Designing a minibinder for the MPN domain of Coxiella burnetii CBUD_1789

How can a binder cover exposed hydrophobic side chains when charged and polar groups lie right beside them? That is the problem posed by this site, formed by helices and adjoining loops, on the MPN domain of the UPF0758 protein CBUD_1789 from Coxiella burnetii.

Target sequence: QLGCTQDAQQLLYAQLRHHESEVFACLFLDNRHRIIQFEKLFYGSINQASVHPREIIKRALYHNSAALIVAHNHPSGVPDPSQADRAATTHLKEALALIDVRLLDHIIIGDRNSFSFAESGLL

Starting design, an 80-residue minibinder: SERAAIRRYERLFRRALGRLLRLIDAYFENRGSEQAPELLRKIREAVRVVRRLNRTLIRLRRRYRRAHGGDDDDDDDDRQ

Computed backbone of the complex, before any changes:
């Protein structure tokens, strides 16, 4: 459980930290929170208009997911969430609830550190 | 054939998923209306259909791979 979370954060950091623009990615998880698949889905400024819940839903159902961790990077290096990040996360959580998929966290990857919505009480 | 069955279930899965997505769109367009509870019920049923079709596909694809390639089983969670 803790090892799975650590593996997820390490993967997300490694995969996203060096992108020149914002990239939004999903970790698709099973009922035991084991990683099924990692996919980078959206490129460019991340907000409610560019994060498409129906595309995430398609992939979650394709992978038969029970849960997701989502992530994106801030090329600025500062991982603090914007209001746009918060709005997109809220909308996605609501949409995933319709298909019984838990949004476990949204991780924002900065230059030296990351921000967790779940740990910060924002999820 | 096994390939034909896989292709048939892929089509069924895409169709069921399309219907589910339209129901979700309708739900968000009609939140707070008298229609929302029935739309939610339809969504829940549609999710069950989609997940059932996907489980069948996973099983068919594993069977096909074993019959045609001798692949190692790299997915231990097909007991759905």
């Amino acid at each position: 459980q803790l090892g799975c979370t650590q593996d997820a954060q390490q993967l997300l950091y490694a995969q996203l930290r060096h992108h020149e623009s914002e990239v939004f990615a999903c970790l698709f998880l099973d009922n035991r929170h084991r990683i099924i698949q990692f996919e980078k889905l959206f490129y460019g400024s991340i907000n409610q208009a560019s994060v498409h819940p129906r595309e995430i839903i398609k992939r979650a159902l394709y992978h038969n997911s029970a849960a997701l961790i989502v992530a994106h990077n801030h090329p600025s290096g500062v991982p603090d969430p914007s209001q746009a990040d918060r709005a997109a996360t809220t909308h996605l959580k609501e949409a995933l609830a319709l298909i019984d998929v838990r949004l476990l966290d949204h991780i924002i990857i900065g230059d030296r550190n990351s921000f967790s919505f779940a740990e910060s009480g924002l999820l | 054939s096994e390939r034909a069955a896989i292709r048939r279930y892929e089509r069924l899965f895409r169709r069921a998923l399309g219907r589910l997505l339209r129901l979700i769109d309708a739900y968000f367009e009609n939140r707070g209306s008298e229609q929302a509870p029935e739309l939610l019920r339809k969504i829940r049923e549609a999710v069950r259909v989609v997940r059932r079709l996907n489980r069948t596909l996973i099983r068919l694809r594993r069977r096909y791979r074993r019959a045609h390639g001798g692949d190692d089983d790299d997915d231990d969670d097909d007991r759905q």

The binder initially lays two helices across target Ile57, Leu61, Leu98 and Ile99, with salt bridges to target Arg54, Glu94 and Asp100. Every substitution is in the binder, and each candidate is built on the best design so far and compared with it. All structures and outcomes here are computed, not measured.

1. Would Arg44→Ala/Asp73→Pro be a step backward for this binder? Prediction: No, more like standing still. Ala44 gives up a salt bridge to target Asp100 and hydrogen bonds to the backbone of target Ala97 and Leu98, while position 73 has no steady contact either way. The lost bonds seem to be worth little, but neither substitution is kept.

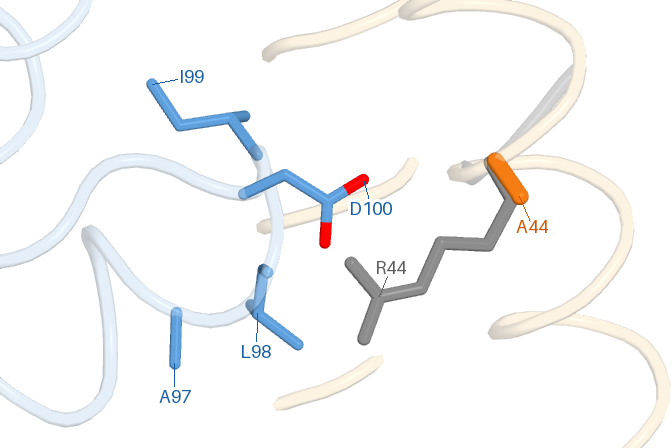
Arg44→Ala, with the old side chain gray, the new one orange, and target Ala97, Leu98, Ile99 and Asp100 blue. Throughout, dashed lines are the polar contacts of just the one model drawn; the description keeps to bonds found in a majority of the models.

2. What does Ser1→Gly/Arg44→Ala do to binding? Prediction: It leaves binding about unchanged. Position 1 does not engage the target, and the same arginine contacts disappear, again suggesting that Arg44 is dispensable. The starting design stays.

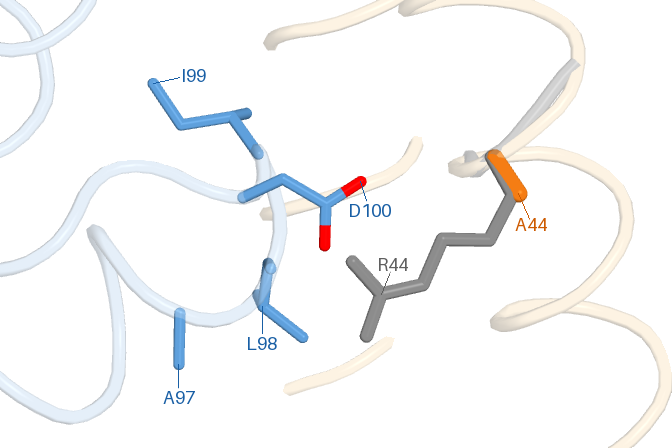
Arg44→Ala beside target Ala97, Leu98 and Asp100.

3. Does Leu17→Val/Asp25→Glu/Arg44→Ala tend to improve or spoil binding? Prediction: It tends to improve it slightly. Position 17 moves from target Lys58 to Leu61, while Glu25 and Ala44 lack their predecessors' salt bridges. Binder Phe13 now meets target Leu61 and Tyr62, and binder Leu20 reaches target Ile99, so added hydrophobic packing may explain the gain. All three substitutions are carried forward.

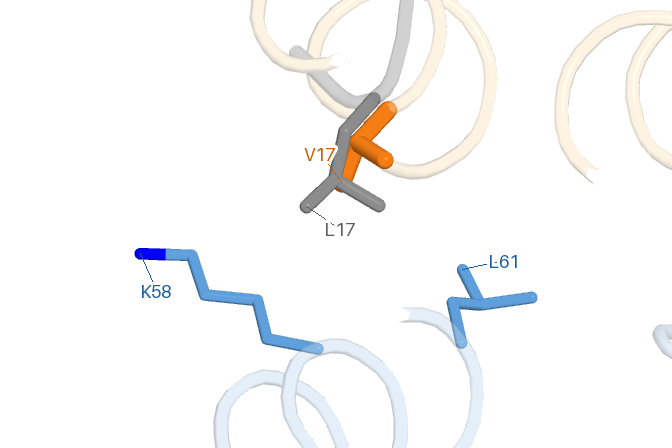
Leu17→Val with target Lys58 and Leu61.

4. True or false: would Phe13→Trp/Phe28→His/Arg51→Asn outperform the best design so far? Prediction: False, it would underperform. Trp13 still covers target Leu61 and Tyr62, but His28 only grazes target Leu98, where phenylalanine lay against His91, Glu94, Ala95 and Leu98. The shorter Asn51 loses hydrogen bonds to target Asn64, Ser65 and Ile99. Either loss could be responsible.

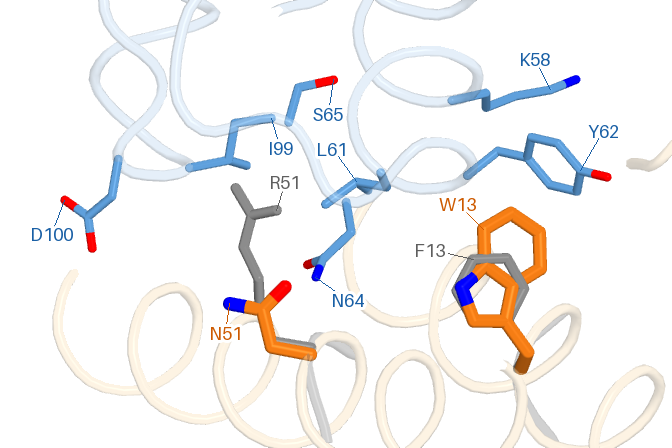
Arg51→Asn and Phe13→Trp with target Leu61, Tyr62, Asn64, Ser65 and Ile99.

5. Would Val17→Tyr/Arg55→Leu be a step backward? Prediction: Yes, binding worsens greatly. Tyr17 adds packing and a backbone hydrogen bond at target Lys58, but binder Phe13 and Leu20 lose their recently gained contacts. Position 55 only brushes target Asn64 before and after, so the likelier cause is the bulky ring displacing its neighbours.

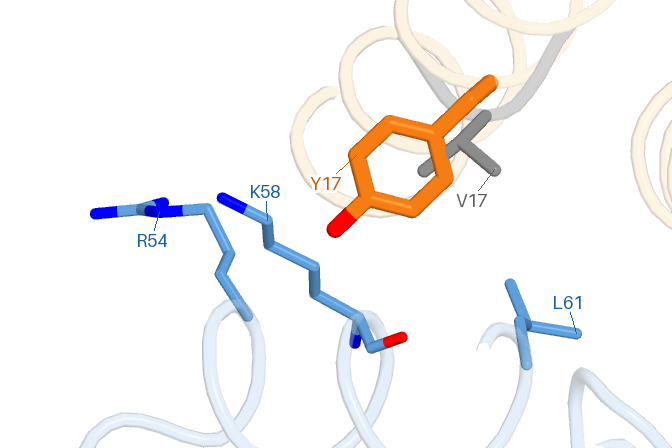
Val17→Tyr with target Arg54, Lys58 and Leu61.

6. What does Leu21→Asp/Ile43→Met do to binding? Prediction: It impairs binding severely. Met43 preserves the contact with target Leu98. Asp21 trades packing against target Arg54, Ile57 and Lys58 for a salt bridge to that arginine, and binder Phe13 and Val17 come off target Leu61. The ion pair probably cannot repay the cost of a charge beside a hydrophobic surface.

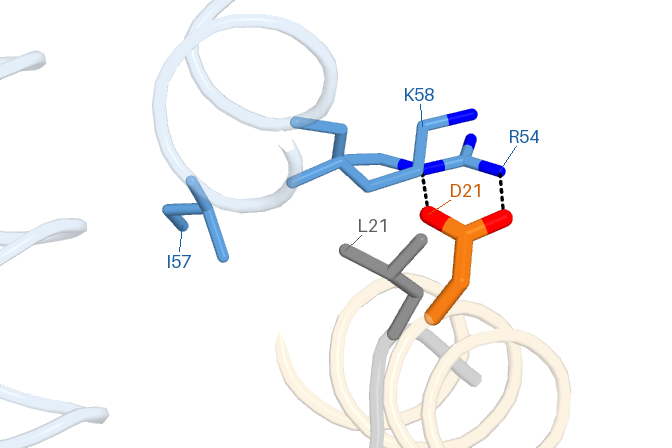
Leu21→Asp with target Arg54, Ile57 and Lys58.

7. Does Val47→Asp/Asn54→Glu tend to help or spoil binding? Prediction: It tends to spoil it. Asp47 still touches target Ile99 but brings a negative charge near target Asp100, which may repel it. Glu54 bonds to the backbone of target Asn64 instead of Leu61 and Tyr62, a change that could also contribute.

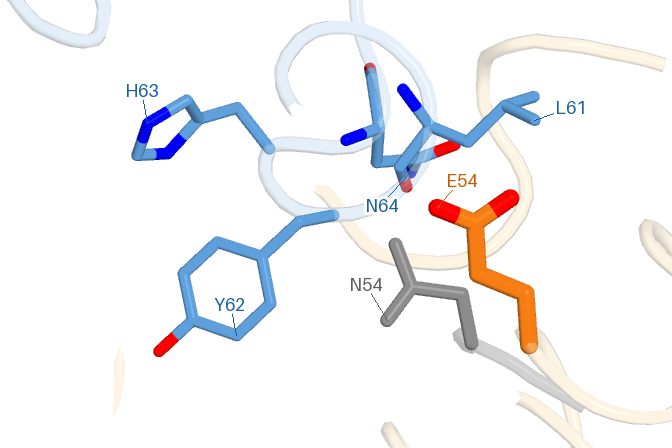
Asn54→Glu with target Leu61, Tyr62 and Asn64.

8. True or false: would Leu20→Val/Leu21→Asn beat the best design so far? Prediction: True, it would bind better. Val20 only skims target Leu61 and Ile99, where leucine packed. Asn21 stays against target Arg54 and Ile57 and adds a hydrogen bond to that arginine's backbone. A neutral amide plausibly suits this partly polar spot, and both substitutions are kept.

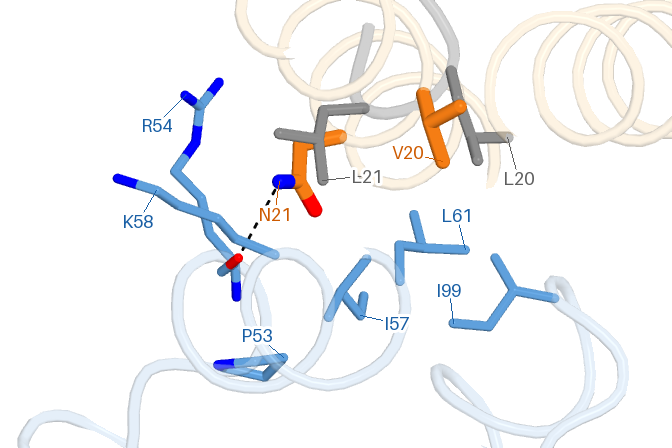
Leu21→Asn and Leu20→Val with target Arg54, Ile57, Leu61 and Ile99.

9. Would Phe28→Thr/Arg51→Trp/Asp78→Tyr set the binder back? Prediction: Yes, by a long way. Thr28 loses the ring's whole footprint around target Ala95 and Leu98. Trp51 bonds to target Asn64 instead of the Ile99 backbone, and Tyr78 makes only glancing contact. The binder also shifts on the target, perhaps because it has lost anchoring points.

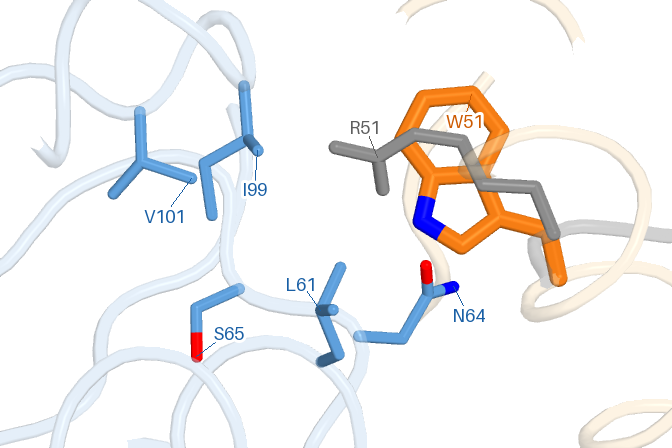
Arg51→Trp with target Leu61, Asn64, Ser65 and Ile99.

10. How does Phe13→Ser/Glu25→Gln affect binding? Prediction: It impairs it. Ser13 loses the ring's hold on target Leu61 and Tyr62. In the best design so far, Glu25 does form a salt bridge with target Arg54, and neutral Gln25 gives that up. Both losses may matter.

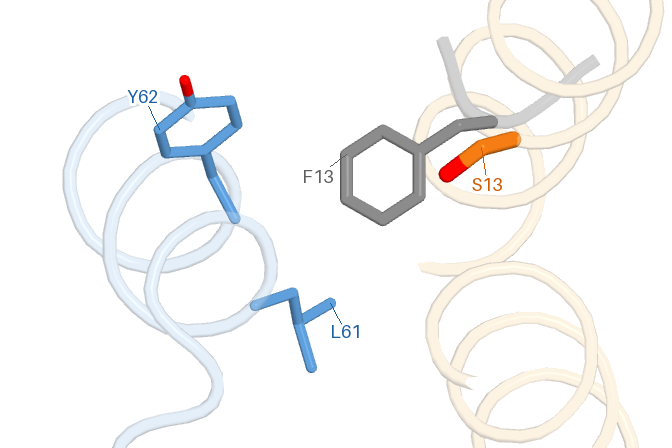
Phe13→Ser with target Leu61 and Tyr62.

11. Is Phe13→Lys/Asn54→Trp likely to improve or spoil binding? Prediction: It tends to spoil it slightly. Lys13 keeps only a light touch on target Leu61 and Tyr62. Trp54 moves its hydrogen bond from the backbone of target Leu61 to that of Tyr62 and leans on target Asn64, which may partly offset the missing Phe13 ring.

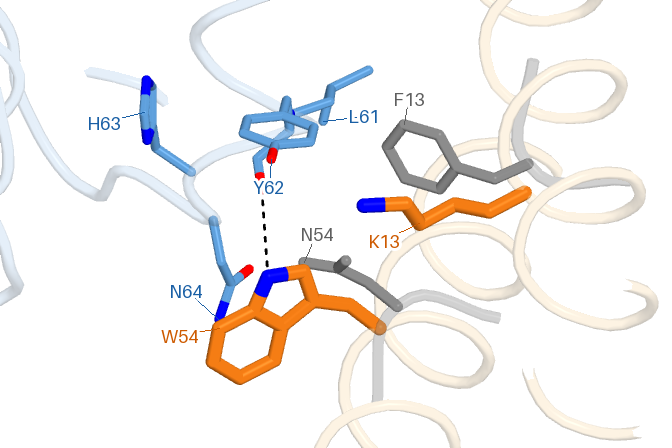
Asn54→Trp and Phe13→Lys with target Leu61, Tyr62 and Asn64.

12. True or false: would Glu25→Trp/Asp78→Trp outperform the best design so far? Prediction: False, it would fall slightly short. Trp25 spreads over target Pro53, Arg54 and Ile57, and the previously free position 78 reaches target Lys58, Arg59 and Tyr62. This extra packing apparently fails to make up for losing the Glu25 salt bridge and binder Asn21's contact with target Ile57.

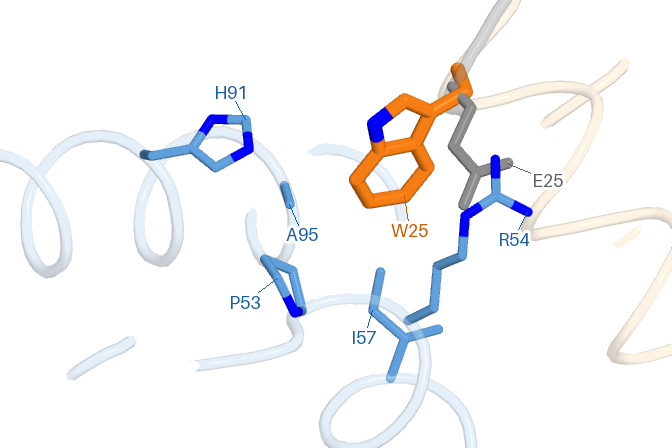
Glu25→Trp with target Pro53, Arg54 and Ile57.

13. Would Gly18→Tyr/Gln80→Glu be a step backward? Prediction: No, the binder roughly holds its ground. Neither original residue has a steady contact; Tyr18 just reaches target Arg54, and Glu80 stays free. Binder Phe13 and Asn54 lose contacts with target Leu61 at no evident cost. Neither substitution is kept.

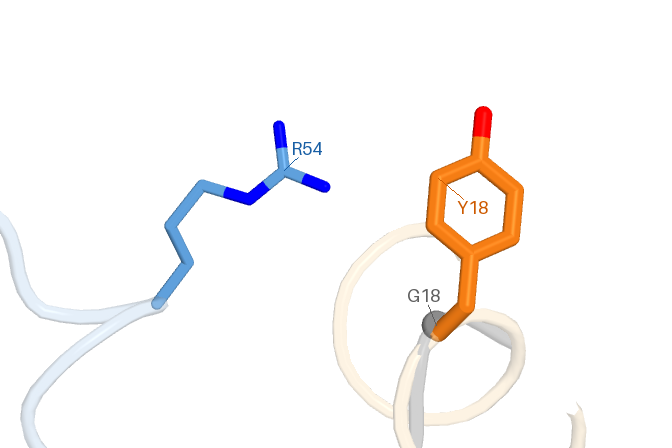
Gly18→Tyr with target Arg54.

14. What does Asn21→Gln/Glu25→Tyr/Ile43→Leu do to binding? Prediction: It weakens it. Gln21 keeps the backbone bond to target Arg54 but leaves target Ile57, and Tyr25 forfeits the salt bridge. Leu43 still meets target Leu98, so the changes at positions 21 and 25 are the likelier causes.

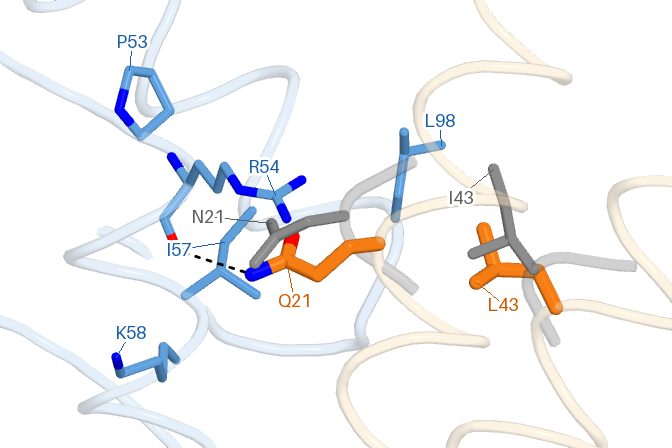
Asn21→Gln and Ile43→Leu with target Arg54, Ile57 and Leu98.

15. Does Val17→Ala/Asn21→Leu tend to improve or spoil binding? Prediction: It tends to spoil it. Ala17 hardly reaches target Leu61, whereas valine rested on both Lys58 and Leu61. Leu21 picks up target Lys58, but its side chain cannot hydrogen-bond to the backbone of target Arg54. Either change could account for the decline.

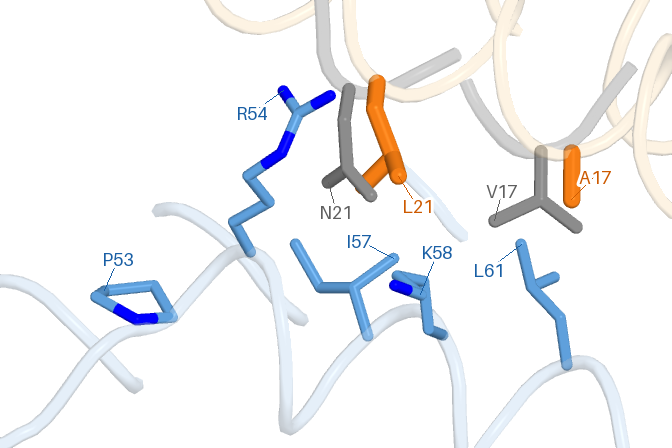
Asn21→Leu and Val17→Ala with target Arg54, Ile57, Lys58 and Leu61.

16. True or false: would Glu29→Ala/Asn54→Ser outperform the best design so far? Prediction: True, by a little. Position 29 has no steady contact either way. Ser54 bonds to the backbone of target Leu61 and Tyr62, where asparagine reached only Leu61. Binder Arg51 and Arg61 gain hydrogen bonds to target Ser65 and Tyr62, respectively, perhaps because serine allows a closer fit. Both substitutions are kept.

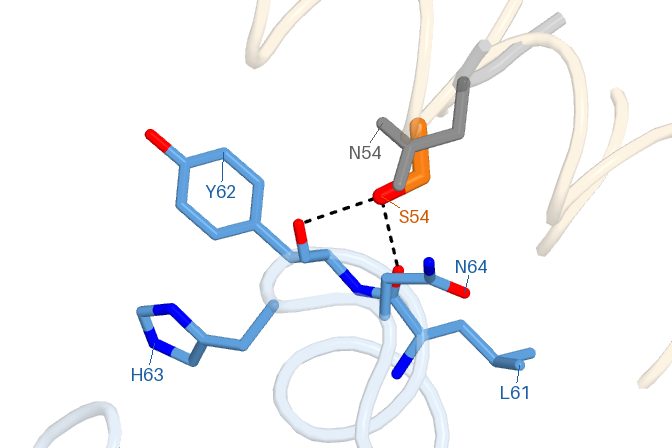
Asn54→Ser with target Leu61, Tyr62, His63 and Asn64.

The best design overall is candidate 16, which carries Leu17→Val/Leu20→Val/Leu21→Asn/Asp25→Glu/Glu29→Ala/Arg44→Ala/Asn54→Ser. It is predicted to bind far better than the start, and its interface is modelled with confidence.

Final sequence: SERAAIRRYERLFRRAVGRVNRLIEAYFANRGSEQAPELLRKIAEAVRVVRRLSRTLIRLRRRYRRAHGGDDDDDDDDRQ

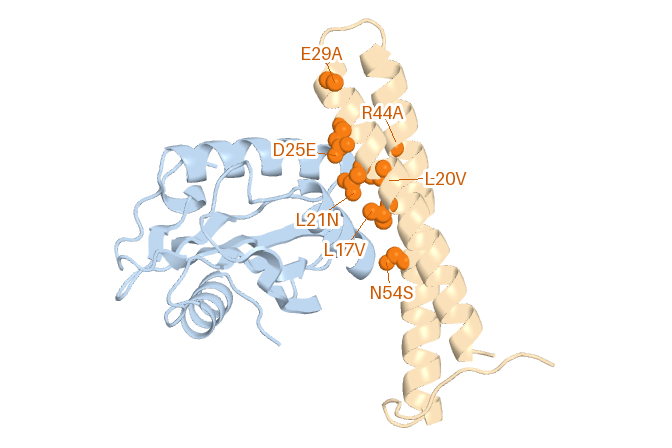
The final complex, with the target pale blue, the binder pale orange and side chains that differ from the start as orange spheres.

What does this target want from a binder? Because substitutions come in groups, preferences at single positions are inferences. On the binder's first helix, the predictions favor Phe13 over target Leu61 and Tyr62, and Phe28 over target His91, Glu94, Ala95 and Leu98. Between these rings they favor a compact Val17, a neutral Asn21 bonded to the backbone of target Arg54, and an acidic Glu25 paired with its charge.

On the second helix, they favor hydrophobic residues at 43, 47 and 50 against target Leu98, Ile99 and Leu61, with a long Arg51 and a small Ser54 bonding to the target's backbone. They disfavor designs with aspartate at binder position 21 or 47, tyrosine or alanine at 17, a replacement for Phe13 or Phe28, or a bulky ring in place of the Glu25 salt bridge.